# An antibody Fv against a lactoylglutathione lyase relative

The surface covered by this antibody Fv was a patch of strands and adjoining loops, where tyrosine rings lay among acidic and amide side chains. It belonged to a predicted enzyme related to lactoylglutathione lyase, from Pseudomonadota. Every structure and every effect on binding described here came from computation, not experiment.

Target sequence: MSQHEKLNYVEFGSTDLSATKAFFKAVFGWTFTDYGDQYTAFENQGLDGGFYQSDKVNTVENGGALLVLYSDSLAMTYDKVVNNGGTIVQDTFEFPGGYRFHFTEPSGNEFAVWSKTNS

Starting design: VH: QVQLVQSGAEVKKPGASVKVSCKASGYSTLPWYYNWMRQAPGQGLEWMGWINDDDGSTTYADKFQGRVTFTLDTSISTAYMELSRLRSDDTAVYYCARSFAQSHFLPGIFFIWGQGTLVTVSS VL: DVVMTQSPLSLPVTLGQPASISCRSSQSLLDSNGNTYLHWYLQKPGQSPQLLIYLASHRASGVPDRFSGSGSGTDFTLKISRVEAEDVGVYYCMQSVQEPPTFGQGTKLEIK

Modelled complex:
Amino acid sequence: MSQHEKLNYVEFGSTDLSATKAFFKAVFGWTFTDYGDQYTAFENQGLDGGFYQSDKVNTVENGGALLVLYSDSLAMTYDKVVNNGGTIVQDTFEFPGGYRFHFTEPSGNEFAVWSKTNS
Amino acid sequence: QVQLVQSGAEVKKPGASVKVSCKASGYSTLPWYYNWMRQAPGQGLEWMGWINDDDGSTTYADKFQGRVTFTLDTSISTAYMELSRLRSDDTAVYYCARSFAQSHFLPGIFFIWGQGTLVTVSS
Amino acid sequence: DVVMTQSPLSLPVTLGQPASISCRSSQSLLDSNGNTYLHWYLQKPGQSPQLLIYLASHRASGVPDRFSGSGSGTDFTLKISRVEAEDVGVYYCMQSVQEPPTFGQGTKLEIK
């Protein structure tokens, strides 16, 4: 996993750790390890990372990094995002590699999902 | 739920070395530090240093620099602390404890401790 | 090195009564990230230390709510609202704002 001088870990603030965990579990099947009630970690999701209790969250508008997940079925993932408390912030658009949308999870952190097709 | 199980008590003569093991169970792929502490009889806790279980990097407290070595056997999820040139004032219970290596939010918090290993140094 | 000073060093308490332990650091334990890196451990008789409170005020998993931590900067307090027999042991504060992490001398809590 760890390789010299490569990206290795990502951290986000969350205003409601319980809501953030529930969202990623329901939509993407993530599992979490809690370290008290102020931090939770995820692993093996293309990158390891964590969420910490904070009033600040990560958005593209505020200059934050955009993390992009891949899906085999963009429409199915889109529906899961909406049905589990996510908010679409850029609706599905085409780019040279396929299709993408942006969402915020319940605490407000912004992510994107892409797929080769819009189905 | 990670557990840390340490090797059994040891009796050593002055000038000898001791090697204490600390085996982790309840696996995670996330890097952790194995921290080593000691506690002389009736005394408080003293930090000796850490080893990163991902890359094997180490930090030794100044007091122990040159006498202590931390190593890993990742195939059996075990860390080792070796203390050389033992003196009678090295008699203590030695503890391993794990802290999370990568989070800027959680550094230096010892969430899980081993049961301790008594090392007695006497002639 | 950051010096951690606890008081009292010995704390006899009547069962069911409150207890309070003080910890003072030689410098601020506030990090630039807004967190205060002061932690409390309990070492029960014959046992290894266990994490009780982290980041000054947050209880570790499984710790009863009769334990509370407070304080900021250089002055910190651990409170037990009603001491129970299982609370006997030595309480240590520790800072992890800088290396080396350092412990207080310990406070031995006993039922009188």

Residues are numbered sequentially along each chain, not by an antibody scheme, and binder residues are marked heavy or light. At the start, CDR-H3 lay over the target's tyrosines and reached its Glu11, CDR-H1 met target Glu43, and the light chain touched the stretch from target Tyr35 to Gln38. Each variant was made from, and compared with, the best design at that point, called the parent.

## CDR-H3 and its neighbors

After heavy Q102W + H104M, the binder was predicted to hold the target more loosely than the parent did. Heavy Gln102 had hydrogen-bonded to target Asn8 and rested on Tyr9, while heavy His104 had bonded to target Glu11 through both backbone and side chain and leaned on Tyr52. Losing these polar side chains was a plausible cause, but the variant could not be placed reliably on the target. It was set aside.

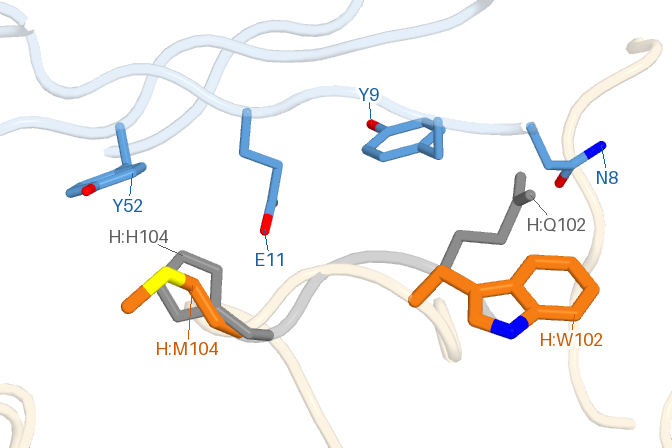
Heavy Q102W + H104M near target Asn8, Tyr9, Glu11 and Tyr52, with old side chains in gray, new ones in orange and target residues in blue. Only one of the repeated predictions is pictured each time, with dashes for its possible hydrogen bonds; a bond that most other predictions lack is treated as absent in the text.

Light H58A was modeled next, and it appeared to leave binding essentially unaffected. Both histidine and alanine at this CDR-L2 position lay against target Gln38, suggesting that the ring added little in this parent. The histidine was retained.

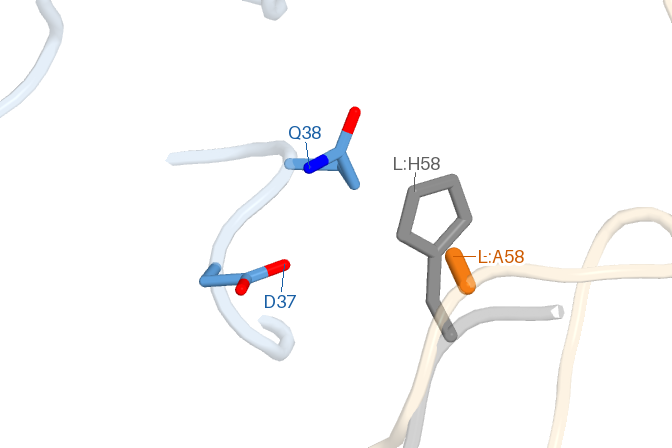
Light H58A beside target Asp37 and Gln38.

The heavy S103N + light H58L variant was expected to bind less avidly than the parent. Heavy Ser103 had hydrogen-bonded to target Glu11 while nestling against Tyr39, and light His58 had touched target Gln38. No dependable structure emerged for the variant. Asparagine may have been too large for the serine's place, but a penalty from the leucine could not be excluded, and neither was kept.

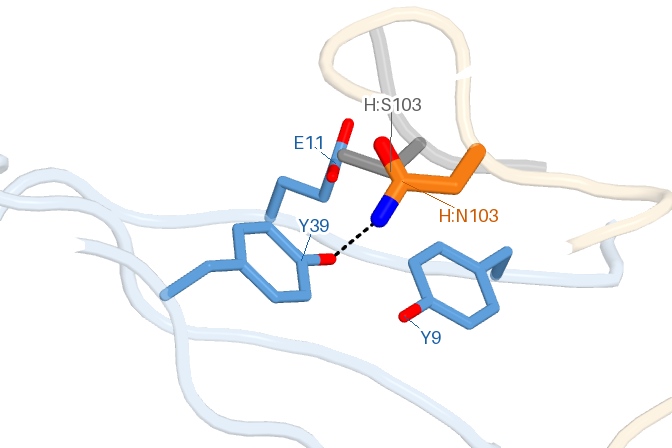
Heavy S103N with target Tyr9, Glu11 and Tyr39.

When heavy W32F + F100R was evaluated, the result was a far tighter predicted binder than the parent. In CDR-H3, heavy Phe100 had rested against target Tyr9 and Tyr39, whereas arginine hydrogen-bonded to Tyr9 and lay along Tyr35. In CDR-H1, heavy Trp32 had touched that same Tyr35, but phenylalanine made no lasting contact. Heavy Ser103 also gained a hydrogen bond to target Tyr39.

Arginine can suit a tyrosine cluster because it offers both hydrogen-bond donors and a flat face, and the smaller ring at heavy position 32 may have made room for it. The credit could not be divided, and both substitutions entered the new parent.

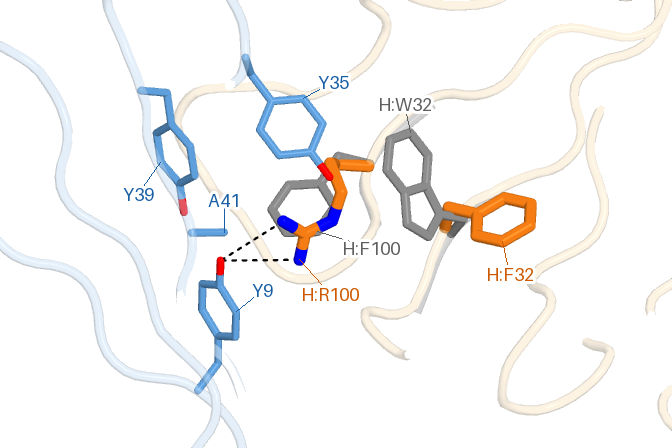
Heavy W32F + F100R among target Tyr9, Tyr35, Tyr39 and Ala41.

The computed effect of heavy L106F + light S61T, judged against this parent, was a large reduction in binding. Heavy Leu106 had sat against target Tyr35 and Tyr39, while light Ser61 in CDR-L2 had only grazed target Gly36. A rigid ring might have fitted poorly in the leucine's place, but with two changes and no trustworthy model of the complex, this remained conjecture. The pair was dropped.

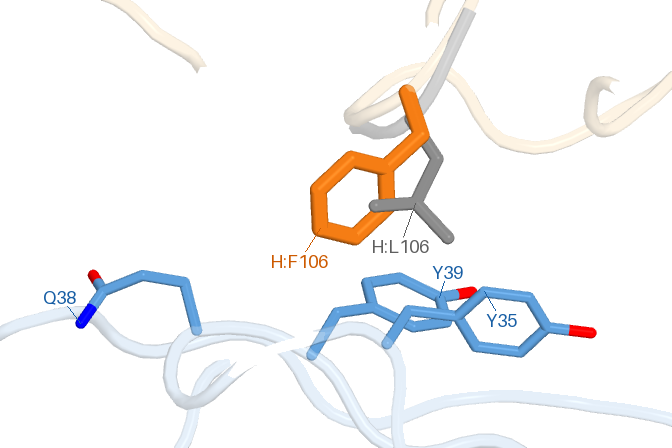
Heavy L106F beside target Tyr35, Gln38 and Tyr39.

## CDR-H1 and the tyrosine cluster

Predicted binding for heavy P31I was better than that of the parent. The CDR-H1 proline had brushed target Asp48, and isoleucine made equally faint contact with target Ser2 and Asn8. The clearer changes came next door, where heavy Thr29 gained a hydrogen bond to target Asp48 and heavy Leu30 settled against target Ala41. Removing proline's backbone constraint probably let the loop seat itself differently. The substitution was carried forward.

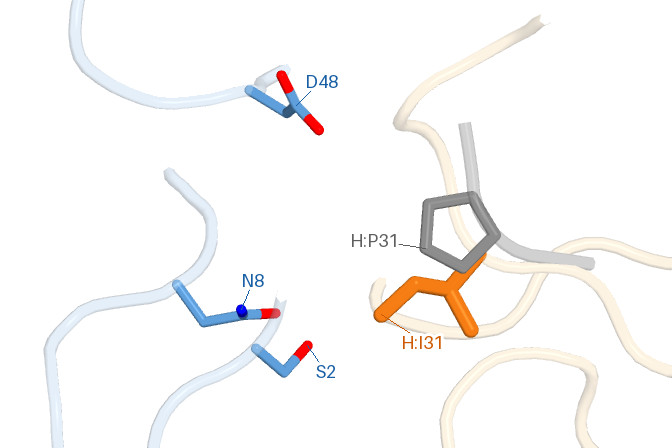
Heavy P31I with target Ser2, Asn8 and Asp48.

After heavy L106W, the modeled hold on the target was far looser than the parent's. Tryptophan kept the leucine's contacts with target Tyr35 and Tyr39 and added Gln38. However, light Tyr54 lost its hydrogen bond to the backbone of target Tyr35, while gaining one to Asp37. The bulky indole seemed to disturb the neighboring light-chain contact, and leucine stayed.

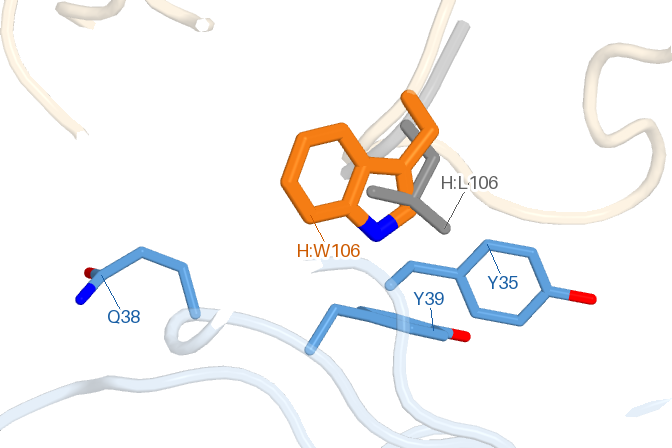
Heavy L106W beside target Tyr35, Gln38 and Tyr39.

Modeling heavy L30G indicated severely impaired binding. The leucine had covered target Ala41, Glu43 and Asp48, whereas glycine scarcely reached Glu43. Heavy Ser28 and the backbone of heavy Thr29 lost their hydrogen bonds to target Glu43, and the threonine lost another to Asp48.

New contacts did not compensate, although heavy Thr29 now leaned on target Glu43 and heavy Arg100 formed a salt bridge with that glutamate and a hydrogen bond to target Tyr35. The leucine, which was retained, probably both supplied packing and steadied the loop.

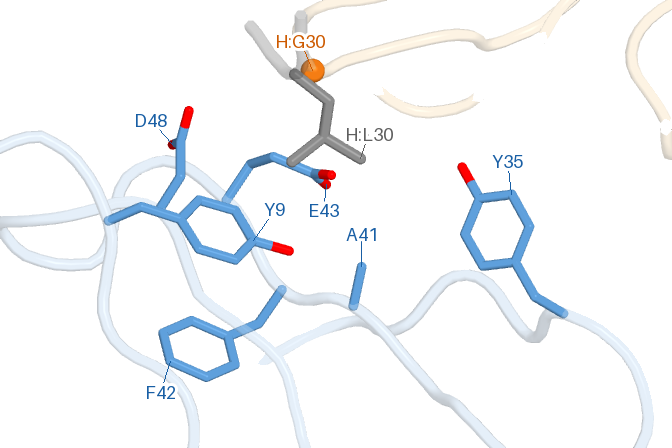
Heavy L30G with target Tyr35, Ala41, Glu43 and Asp48.

The heavy H104F variant was expected to bind about as well as the parent. In this parent's model, heavy His104 held target Glu11 only through a backbone hydrogen bond. Phenylalanine preserved that bond and laid its ring against target Glu11 and Tyr52. Either ring apparently served, and the parent was unchanged.

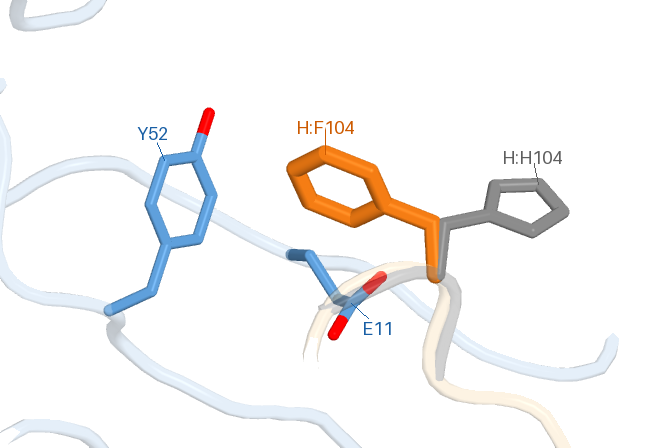
Heavy H104F near target Glu11 and Tyr52.

Evaluation of heavy S28F gave a looser predicted binder than the parent. The serine had hydrogen-bonded to target Glu43, which phenylalanine merely skimmed. A new bond from the backbone of heavy Leu30 to the same glutamate did not make up the difference. A small hydroxyl seemed a better partner for the carboxylate than a nonpolar ring, and serine remained.

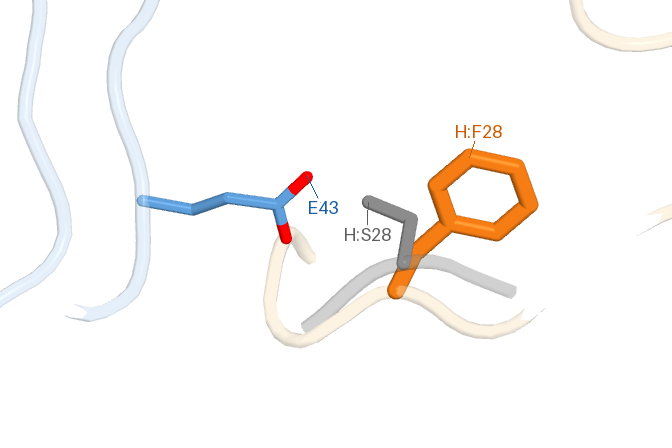
Heavy S28F next to target Glu43.

## Where CDR-H3 meets the light chain

The predicted effect of heavy L106R + light Y54F was a steep loss of binding relative to the parent. Light Tyr54, a framework residue, had hydrogen-bonded to the backbone of target Tyr35, Asp37 and Gln38 while resting on Gly36 and Gln38. Phenylalanine lacked the hydroxyl for those bonds, and arginine put a charge where heavy Leu106 had met target Tyr35 and Tyr39. Either could have been costly, but the variant's placement was too uncertain to interpret. Both were discarded.

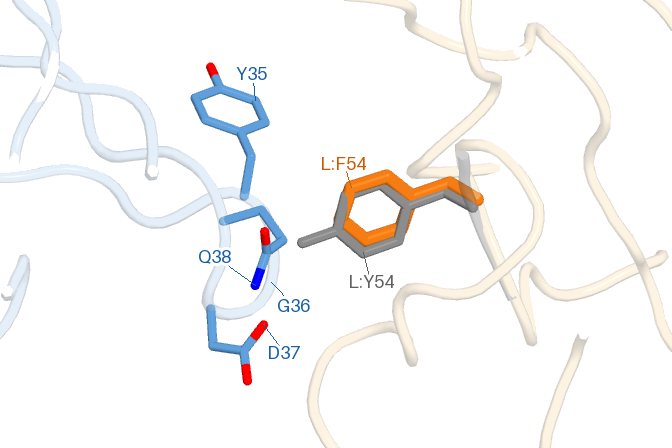
Light Y54F, laid onto the parent's pose, with target Tyr35, Gly36, Asp37 and Gln38.

Computed binding for heavy L106M + F111I was far worse than that of the parent. Methionine still touched target Tyr35 and Tyr39, and isoleucine, like heavy Phe111 before it, touched Tyr35. Elsewhere, heavy His104 lost its backbone bond to target Glu11, while heavy Asp54 in CDR-H2 came to rest on target Ser2. Hydrophobic character alone was apparently insufficient, perhaps because the shapes of these side chains helped position CDR-H3. The parent stood.

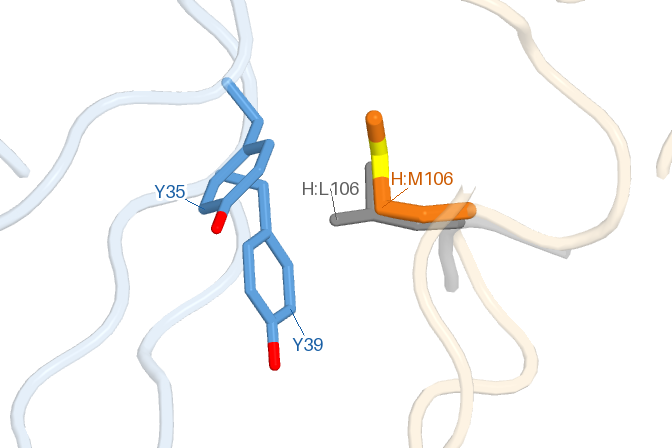
Heavy L106M with target Tyr35 and Tyr39.

After heavy F105I, the binder was predicted to hold on about as tightly as the parent. Isoleucine gave up the phenylalanine's contact with target Gln38 but kept Tyr39 and Tyr52, and heavy His104 gained packing against target Glu11. An aromatic ring therefore seemed unnecessary here, though the substitution was not adopted.

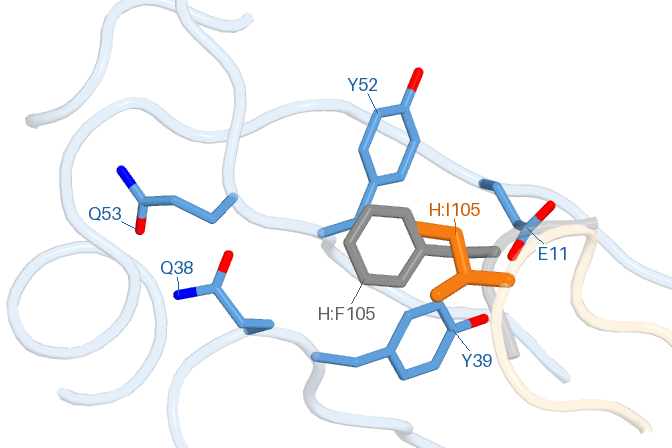
Heavy F105I among target Glu11, Gln38, Tyr39 and Tyr52.

In the model, heavy F105V + light A60F appeared to enhance binding. Valine, like isoleucine, kept target Tyr39 and Tyr52 and let go of Gln38. In CDR-L2, light Ala60 had made no persistent contact, whereas phenylalanine reached target Tyr35 and Gly36. This added surface was an attractive explanation, given the neutral result for isoleucine, but neither substitution was examined alone. The pair was carried into the new parent.

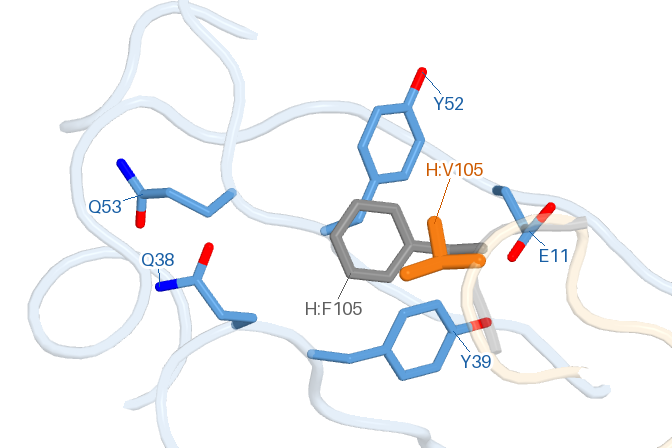
Heavy F105V among target Glu11, Gln38, Tyr39 and Tyr52.

## The polar contacts around the tyrosines

The heavy S28E + light Y54W variant was expected to bind far less avidly than the parent. Glutamate replaced the serine's hydrogen bond to target Glu43 with a nearby like charge. Tryptophan lay against target Tyr35 and Gln38 but made none of the tyrosine's bonds to the target backbone, and light His58 lost a hydrogen bond it had made to target Gln38 in the parent. Repulsion and lost bonds may both have contributed, and the variant was rejected.

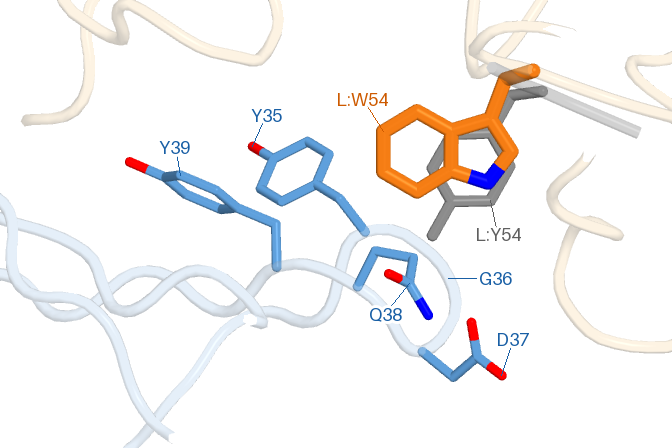
Light Y54W along the target stretch from Tyr35 to Tyr39.

With heavy T29N + Q102S, the calculation gave a looser binder than the parent. Asparagine kept the backbone bond to target Glu43, but traded the threonine's side-chain bonds to Glu43 and Asp48 for packing against Glu43 and a bond to target Asn44. Serine still touched target Tyr9 but lacked the glutamine's bond to Asn8, probably for want of reach. Either loss could have mattered, and neither substitution was kept.

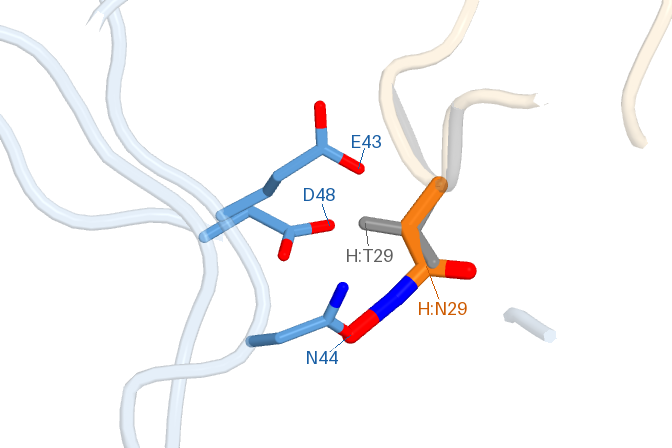
Heavy T29N near target Glu43, Asn44 and Asp48.

Judged against the parent, heavy L30R + H104R brought a large reduction in predicted binding. Heavy Arg30 kept contact with target Ala41 and Glu43 and formed a salt bridge to the latter, but no longer touched Asp48. Heavy Arg104 retained the backbone bond to target Glu11, lay against Glu11 and Tyr52, and exchanged the histidine's side-chain bond to Glu11 for one to Tyr52. These contacts did not readily explain so large a decline. The pair was left behind.

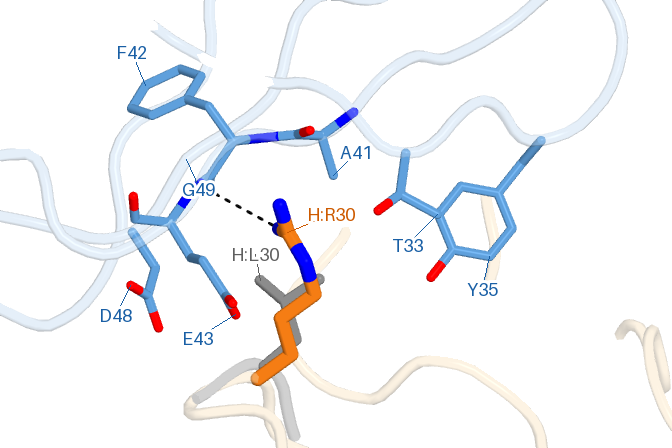
Heavy L30R with target Tyr35, Ala41, Phe42, Glu43 and Asp48.

## The interface as a whole

The best design carried heavy P31I + W32F + F100R + F105V and light A60F. Its predicted binding was far better than that of the start, and its interface was modeled with confidence.

Final design: VH: QVQLVQSGAEVKKPGASVKVSCKASGYSTLIFYYNWMRQAPGQGLEWMGWINDDDGSTTYADKFQGRVTFTLDTSISTAYMELSRLRSDDTAVYYCARSRAQSHVLPGIFFIWGQGTLVTVSS VL: DVVMTQSPLSLPVTLGQPASISCRSSQSLLDSNGNTYLHWYLQKPGQSPQLLIYLASHRFSGVPDRFSGSGSGTDFTLKISRVEAEDVGVYYCMQSVQEPPTFGQGTKLEIK

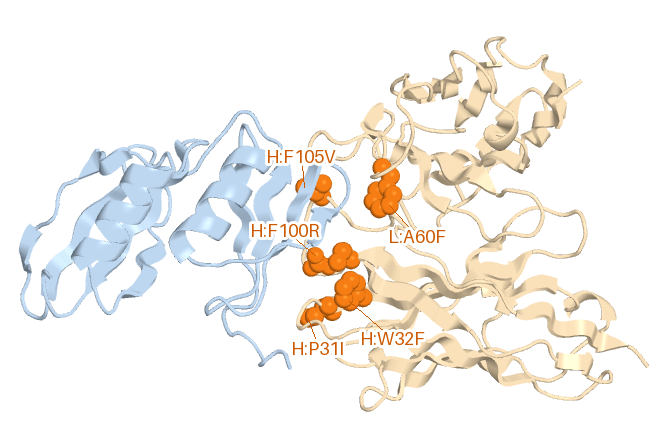
The final complex, with the target in pale blue, the binder in pale orange and side chains that differ from the start as orange spheres.

Over the target's tyrosines, the predictions favored arginine at heavy 100, paired with phenylalanine at heavy 32, and a nonpolar surface formed by heavy Leu106 and Phe111. Heavy 105 accepted a smaller branched side chain, and valine there did best in company with light Phe60 against target Tyr35 and Gly36. In CDR-H1, the models preferred heavy Leu30 for packing, with isoleucine rather than proline beside it.

Around this core, the favored hydrogen-bond partners were mostly uncharged: heavy Ser28 and Thr29 for the target's Glu43 and Asp48 edge, heavy Gln102 for target Asn8, heavy Ser103 and the backbone of heavy 104 for target Glu11, and light Tyr54 for the target backbone. Several of these preferences rested only on paired substitutions. Heavy 104 tolerated phenylalanine, and light 58 tolerated alanine.

The predictions argued against extra bulk at heavy 106, glycine at heavy 30, a ring or an acid at heavy 28, and variants lacking the hydroxyl of light Tyr54. Nor did they reward placing arginines at heavy 30 and 104 together, even though both faced glutamates on the target.